The target is a signal transducing protein from Flavobacteriaceae.

Target sequence: MSHKKLFAGSEIMVLAVKDVLEENNIRYIVRDDIDSAITAGFGSADKAVHVFVEEEDLARAKELLKKNDLEE

Starting nanobody, numbered sequentially along the chain: EVQLVESGGGVVQPGGSLRLSCAASGFTVSSYNSYWYRQAAGIERELIAAIRGGDQPVYVDSVKGRFTISRDNSENTMYLQMNSLRAEDTGLYYCATLYSSPGGPARIYWGQGTLVTVSS

The two are predicted to dock like this:
């Protein structure tokens, strides 16, 4: 498995991250851990949605998020 | 050249309303995904509304039912109608658009922000 965590945030923040990745042809996986965040006692889902990319794309994806002010 | 300019911010009482405008130049705003962000002092910048293609707008729960994002193609302008304003809505409001020039990478372009102060 070569996927690495790129971003954690709310559903709407992840929507913007996905848009940037798609428009720049970077493949990604989204995991919605909102039930886990609630079960673990967080009070909200602020960081419950996670985005992963392939390891080979991680550095490029991080730079894109930085350039687009989408860092965690 | 791509440019976004926000306006319409100001001081308003709790329960009041404001309409923010985001005038776009250099591209057709309705052809791209657009967003509103806000940032209060000492708090992380928050994405609060998105308008994308023909999809229904998306809002964060804290503004849902009070804020409405829209756009007017004849004026090439995006709007944020803010009703039932609360003190916690105070902050600097930015519009943003994910735009790509032909042959270029897609990037988010930002306005400079317009200040909203909700104070009793």
């Amino acid at each position: 498995m070569s996927h690495k965590k790129l971003f954690a945030g709310s559903e709407i923040m992840v929507l913007a991250v996905k848009d940037v990745l798609e428009e720049n042809n970077i493949r990604y996986i989204v995991r919605d851990d909102i039930d886990s965040a609630i079960t673990a006692g967080f009070g909200s889902a602020d960081k419950a949605v996670h985005v992963f990319v392939e390891e080979e794309d991680l550095a490029r994806a991080k730079e894109l998020l930085k350039k687009n002010d989408l860092e965690e | 050249e791509v440019q976004l300019v926000e306006s319409g911010g100001g001081v308003v009482q709790p329960g009041g309303s404001l309409r923010l405008s985001c005038a776009a130049s250099g591209f057709t705003v309705s052809s791209y995904n657009s967003y509103w962000y806000r940032q209060a002092a000492g708090i992380e910048r928050e994405l609060i509304a998105a308008i994308r293609g023909g999809d229904q707008p998306v809002y964060v729960d804290s503004v849902k039912g009070r804020f409405t994002i829209s756009r007017d193609n004849s004026e090439n302008t995006m709007y944020l109608q803010m009703n039932s304003l609360r003190a916690e809505d105070t902050g600097l409001y930015y519009c943003a658009t994910l735009y790509s020039s032909p042959g270029g990478p897609a990037r988010i372009y930002w306005g400079q922000g317009t200040l909203v102060t909700v104070s009793s």

All structures and binding outcomes here are computational predictions, and none has been measured.

What happens when the starting nanobody, our first template, takes Tyr59Leu in its CDR2 loop and Leu98His and Ile108Leu in CDR3?

Result: A large predicted loss, so the template stays. In the template, Leu98 lies against Asp19, Val20 and Glu23 on a target helix, Ile108 meets the target's Val20, Asn68 and Leu70, and Tyr59 grazes target Ile12. The mutant cannot be placed reliably on the target, so its contacts are unknown, and no single mutation can be blamed.

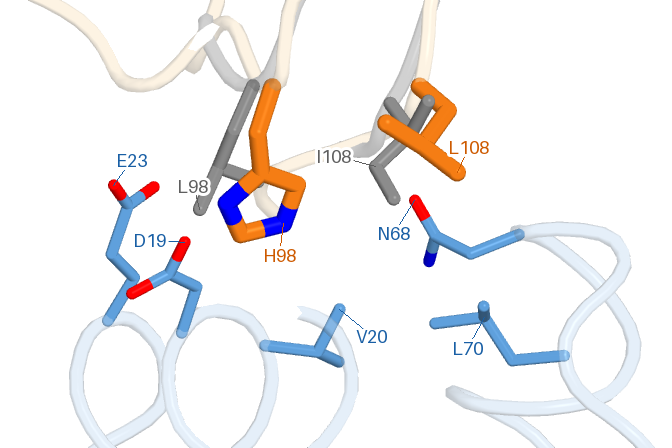
Leu98His and Ile108Leu, with old side chains in gray, new ones in orange, and target Asp19, Val20, Glu23, Asn68 and Leu70 in blue. Each close-up shows one of several predicted models, with close polar atoms joined by dashes; the text follows the consensus of the predictions, so the two can differ.

How does a charge reversal in CDR2, Arg52Asp, fare?

Result: This mutant is expected to be a weaker binder. Arg52 rests on target Leu15 and forms a salt bridge with target Asp19. The model finds no dependable arrangement for the mutant, but an aspartate would plausibly reach Leu15 less well and repel Asp19.

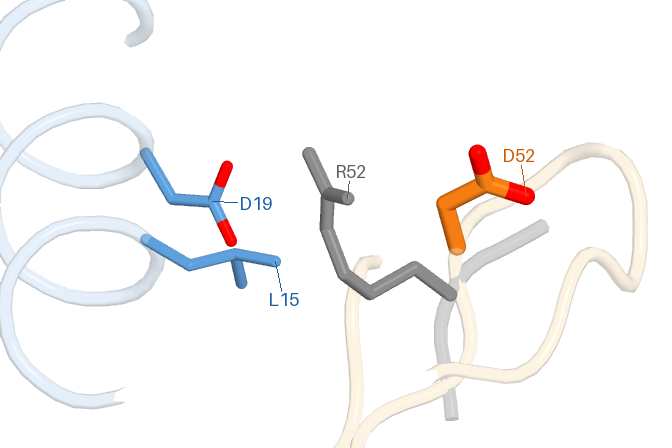
Arg52Asp beside target Leu15 and Asp19.

What about Arg52Lys, which keeps the positive charge?

Result: It is predicted to be very harmful, with no reliable binding position. Lysine could in principle pair with target Asp19, yet its loss is larger than aspartate's, so charge alone cannot explain this position. Arginine's flat, branched tip may matter.

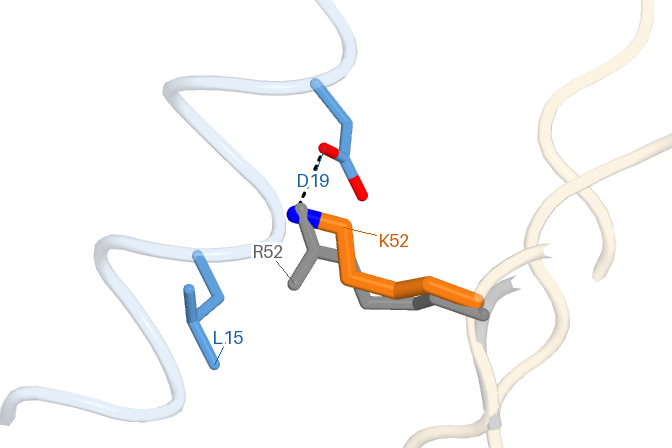
Arg52Lys with Leu15 and Asp19 of the target.

What does Tyr35Lys do in CDR1?

Result: It brings a large predicted loss. Tyr35 covers target Ala16 and hydrogen-bonds to target Asp19. The mutant's placement is uncertain, but a flexible, charged chain is probably a poor substitute for a ring over a small nonpolar patch, even with an acid nearby.

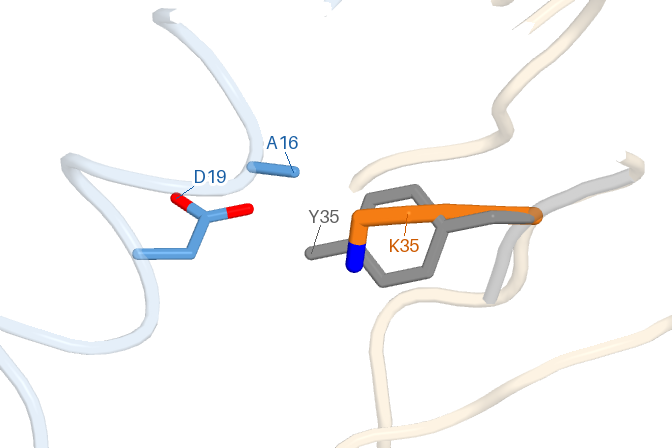
Tyr35Lys laid onto the template's pose, near target Ala16 and Asp19.

How do Tyr35Phe, Tyr59His and Leu98Gln, one in each CDR, work together?

Result: The combination is expected to be a much weaker binder and yields no trustworthy complex. Phenylalanine lacks the hydroxyl that Tyr35 offers target Asp19, while glutamine would bring a polar group toward target Val20. Either could hurt, as could the change at 59.

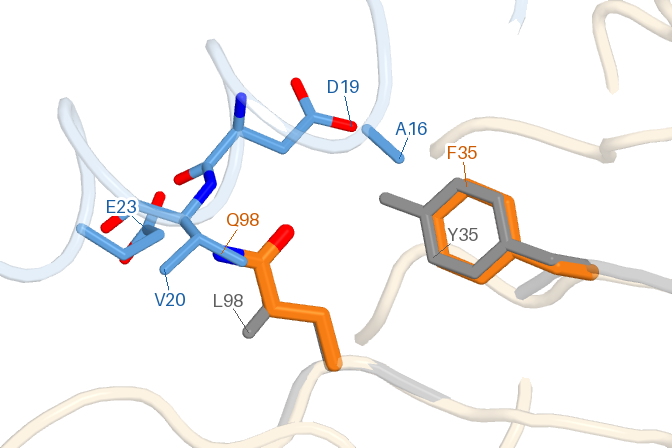
Leu98Gln and Tyr35Phe overlaid on the template's pose, with target Ala16, Asp19, Val20 and Glu23.

What if CDR3 takes Pro105Tyr, Ala106Asn and Ile108Val?

Result: The predicted loss is large. In the template, Pro105 only brushes target Asn24, Ala106 touches target Glu23, and the backbones of 106 and 108 hydrogen-bond to target Asn24 and Asn68, respectively. Two larger side chains and a smaller one may unsettle this stretch, though the mutant's structure is too uncertain to show how.

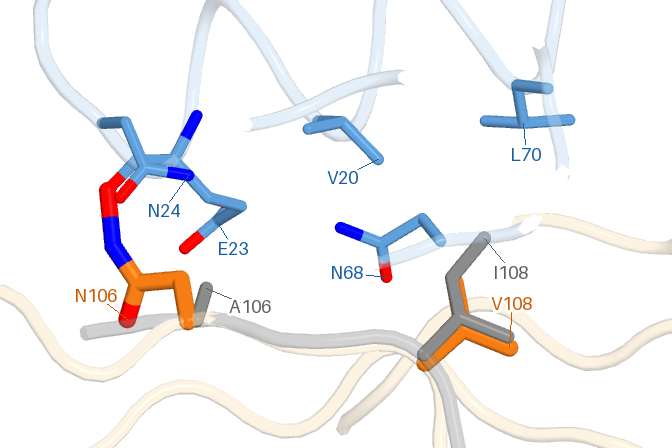
Ala106Asn and Ile108Val among target Val20, Glu23, Asn24, Asn68 and Leu70.

What is the effect of Tyr59Asn alone?

Result: It is predicted to be harmful, and the binding position becomes unclear. Tyr59 makes only glancing contact with target Ile12, so the contacts do not explain the loss.

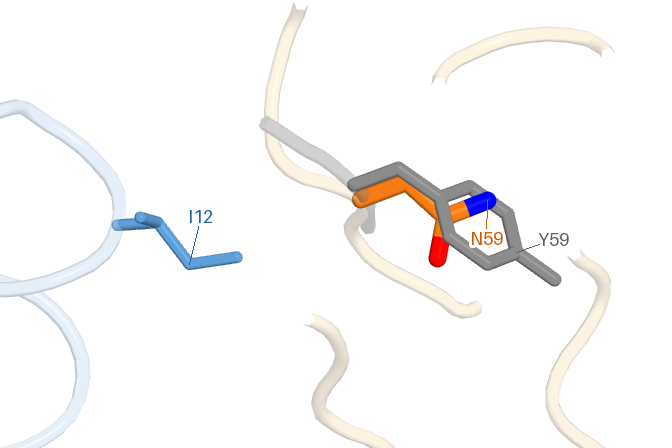
Tyr59Asn near target Ile12.

How does a mutant with Val58Asp, Leu98Phe and Ile108Thr compare?

Result: Much weaker binding is expected. Val58, in CDR2, sits against target Ile12 and Leu15, a greasy surface where burying a charge should be costly. Position 98 also grows and 108 becomes more polar. These effects cannot be separated, and there is no reliable complex to inspect.

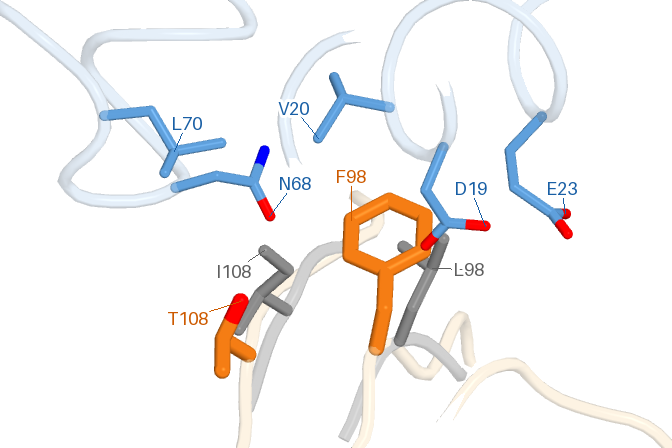
Leu98Phe and Ile108Thr with target Asp19, Val20, Glu23, Asn68 and Leu70.

What comes of Leu98Asn by itself?

Result: A large predicted loss, with no convincing fit to the target. Asparagine is branched much like leucine but polar. Although target Asp19 and Glu23 are acidic, their side-chain carbons and the neighboring Val20 seem to favor a nonpolar partner.

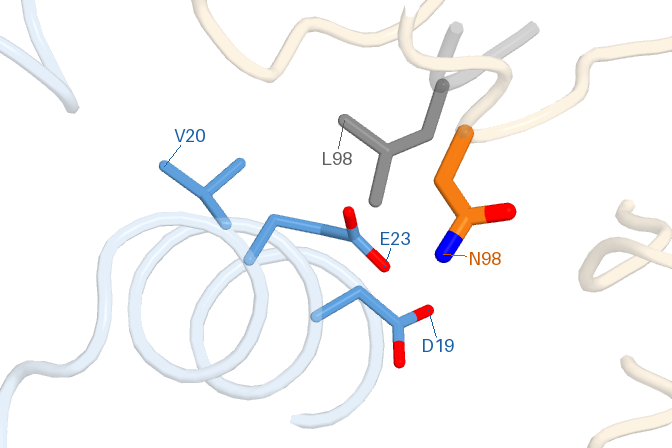
Leu98Asn facing target Asp19, Val20 and Glu23.

Back in CDR2, how does the neutral Arg52Asn do?

Result: This is expected to be a far weaker binder, and its contacts cannot be assigned. Asparagine has neither arginine's reach toward target Leu15 nor its charge for target Asp19. With acidic, basic and neutral replacements all losing, arginine's particular shape may be what counts.

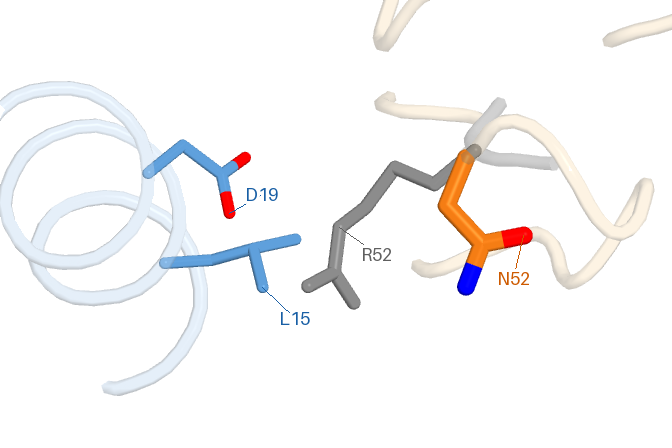
Arg52Asn alongside target Leu15 and Asp19.

What does Ile108Arg do to the design?

Result: It gives a predicted loss. Ile108 nestles among target Val20, Asn68 and Leu70, a largely nonpolar spot that probably offers a charged group little in return for shedding water. Where the arginine would settle is uncertain.

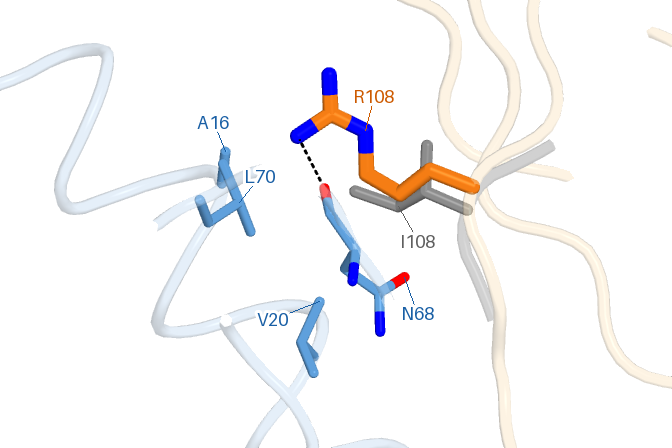
Ile108Arg with target Ala16, Val20, Asn68 and Leu70.

How does CDR3 respond to Pro105Ser?

Result: The mutation is predicted to be harmless, but with no advantage it is not kept. Serine skims target Asn24 just as proline does, suggesting that the loop does not need proline's rigid ring here.

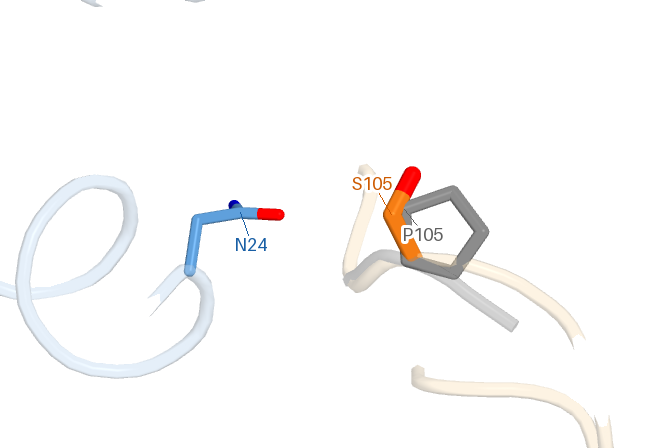
Pro105Ser next to target Asn24.

What about Leu98Met, one nonpolar side chain for another?

Result: The mutant is expected to be a weaker binder, though the loss is smaller than with asparagine. Its placement is unreliable. Methionine may suit target Val20 chemically while its longer, more flexible chain fits the helix less well than leucine.

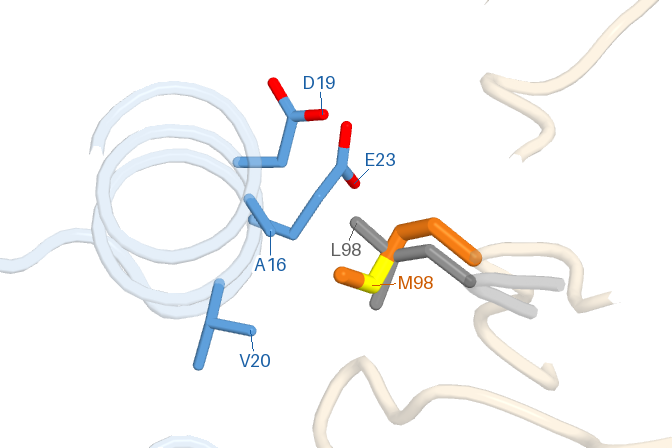
Leu98Met with target Ala16, Asp19, Val20 and Glu23.

What follows from combining Tyr59Leu, Leu98Tyr and Ala106Lys?

Result: Together they are predicted to be very harmful, and no dependable complex emerges. Leu98 and Ala106 both lie against target Glu23 in the template, so enlarging them may crowd the helix despite lysine's complementary charge. Losing Tyr59 could also contribute.

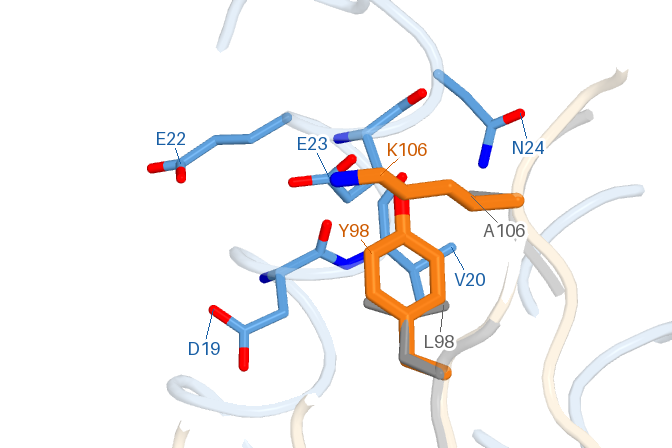
Leu98Tyr and Ala106Lys laid onto the template's pose, with target Asp19, Val20, Glu22, Glu23 and Asn24.

Where does Pro105Asn leave the design?

Result: Predicted binding is essentially unchanged, and the starting nanobody is still the template. Asparagine, like proline and serine, hardly reaches target Asn24, which fits a tolerant position at the rim of the interface.

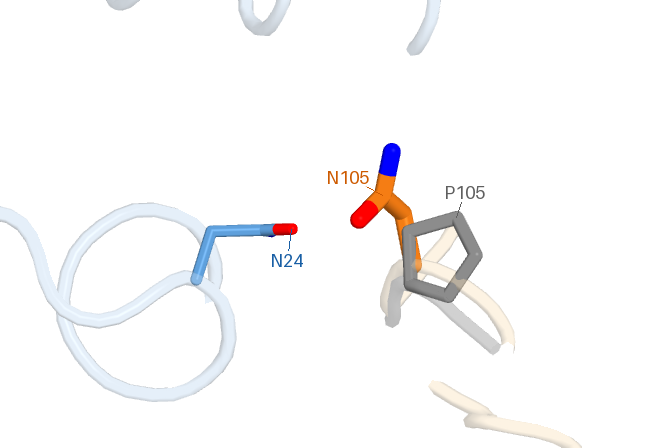
Pro105Asn next to target Asn24.

What happens with Ala106Gly, which removes a methyl group from CDR3?

Result: A large predicted gain, and this mutant becomes the template. Gly106 gives up alanine's contact with target Glu23 but keeps the backbone hydrogen bond to target Asn24. The binder's Ser100 now leans on Glu23, and its Arg52 fits more closely against target Asp19. Glycine's small size or backbone freedom may let the loop settle better along the helix.

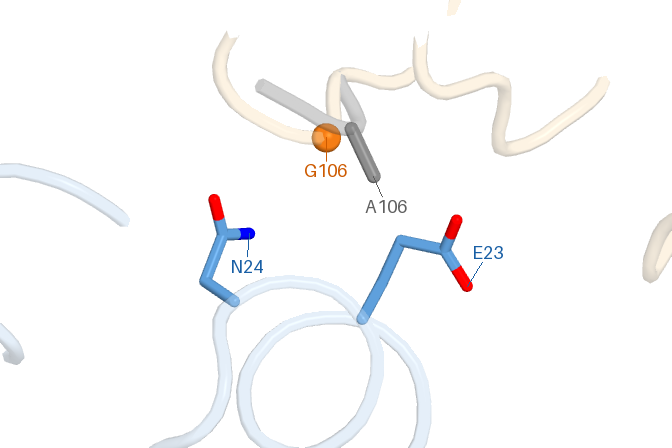
Ala106Gly beside target Glu23 and Asn24.

On this template, how do Val58Leu, Leu98Val and Ile108Phe fare?

Result: The mutant is expected to be a much stronger binder, and all three mutations join the template. Leu58 keeps valine's contacts with target Ile12 and Leu15 and adds Glu11. Val98 meets the same target residues as leucine did. Phe108 spans target Ala16, Val20, Asn68 and Leu70, where isoleucine in the Gly106 template reaches only Val20 and Asn68, and the backbone hydrogen bond to Asn68 survives.

Broader nonpolar coverage is a likely cause, though the credit belongs to the set. The gain comes even though the binder's Arg52 loses its salt bridge and close contact with target Asp19.

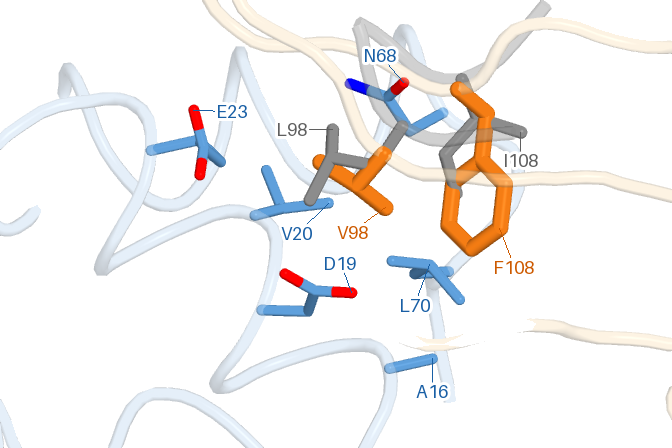
Ile108Phe and Leu98Val with target Ala16, Asp19, Val20, Glu23, Asn68 and Leu70.

What if Leu58Ala is combined with the reversions Val98Leu and Phe108Ile?

Result: The set is predicted to be very harmful and is dropped. Ala58 scarcely reaches target Ile12 and Leu15, and Ile108 lets go of target Ala16 and Leu70, while position 98 keeps its partners. The binder's Ala50 and Tyr35 also lose packing against target Ile12 and Asp19, respectively. Arg52 regains its salt bridge and Ser100 hydrogen-bonds to target Glu23, but these polar contacts apparently cannot replace the lost packing.

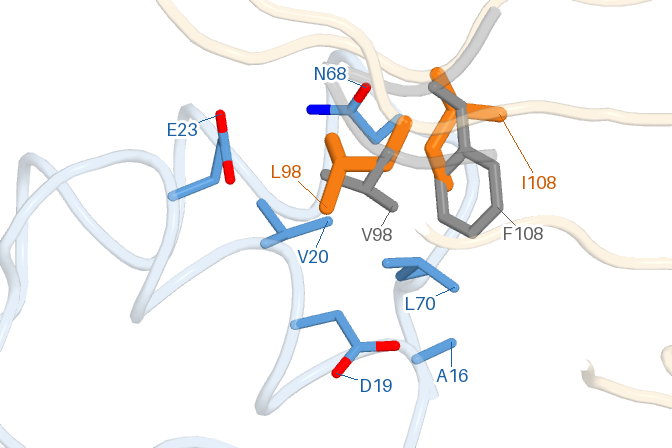
Phe108Ile and Val98Leu with target Ala16, Asp19, Val20, Glu23, Asn68 and Leu70.

How does the template take Tyr35Gln, Tyr59Gln and Gly106Tyr?

Result: They produce a large predicted loss, leaving the template as it is. The mutant removes the ring that covers target Ala16 and Asp19, replaces Tyr59, and adds bulk where removing a methyl helped. Any of these might be responsible, and the modelled complex is too uncertain to tell.

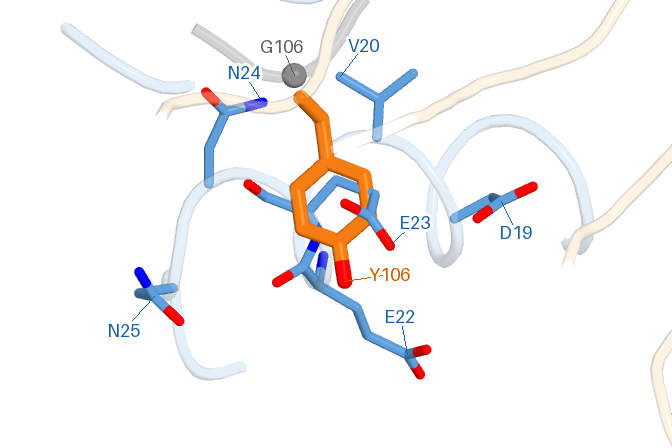
Gly106Tyr overlaid on the template's pose, near target Asp19, Val20, Glu22, Glu23, Asn24 and Asn25.

The best design overall carries Val58Leu, Leu98Val, Ala106Gly and Ile108Phe. Its interface is modelled with confidence, and it is expected to be a much stronger binder than the starting nanobody.

Final sequence: EVQLVESGGGVVQPGGSLRLSCAASGFTVSSYNSYWYRQAAGIERELIAAIRGGDQPLYVDSVKGRFTISRDNSENTMYLQMNSLRAEDTGLYYCATVYSSPGGPGRFYWGQGTLVTVSS

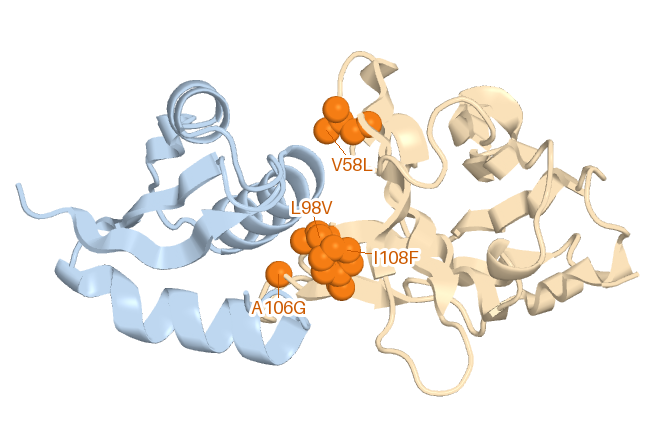
The final complex, with the target in pale blue, the binder in pale orange and the side chains that differ from the start as orange spheres.

The predictions favor a binder that covers the nonpolar face of the target helix, from Ile12 to Val20, with well-fitted hydrophobic side chains. Binder Leu58, Val98 and Phe108 do this as a set, with Phe108 also reaching target Leu70. Binder Leu47 covers target Ile12 and Met13, and binder Ala50 adds to the contact with Ile12.

Polar contacts surround this patch. Binder Asn33 and Tyr35 hydrogen-bond to target Asp19, the backbones of Gly106 and Phe108 hold target Asn24 and Asn68, and framework Arg45 forms a salt bridge with target Asp69. The predictions favor glycine at binder position 106 and keeping Tyr35, Tyr59 and Arg52, which still rests on target Leu15 without its salt bridge. Position 105 tolerates serine or asparagine. They argue against a polar or longer side chain at 98, a charged one at 35 or 108, and trading away nonpolar packing for an extra salt bridge or hydrogen bond.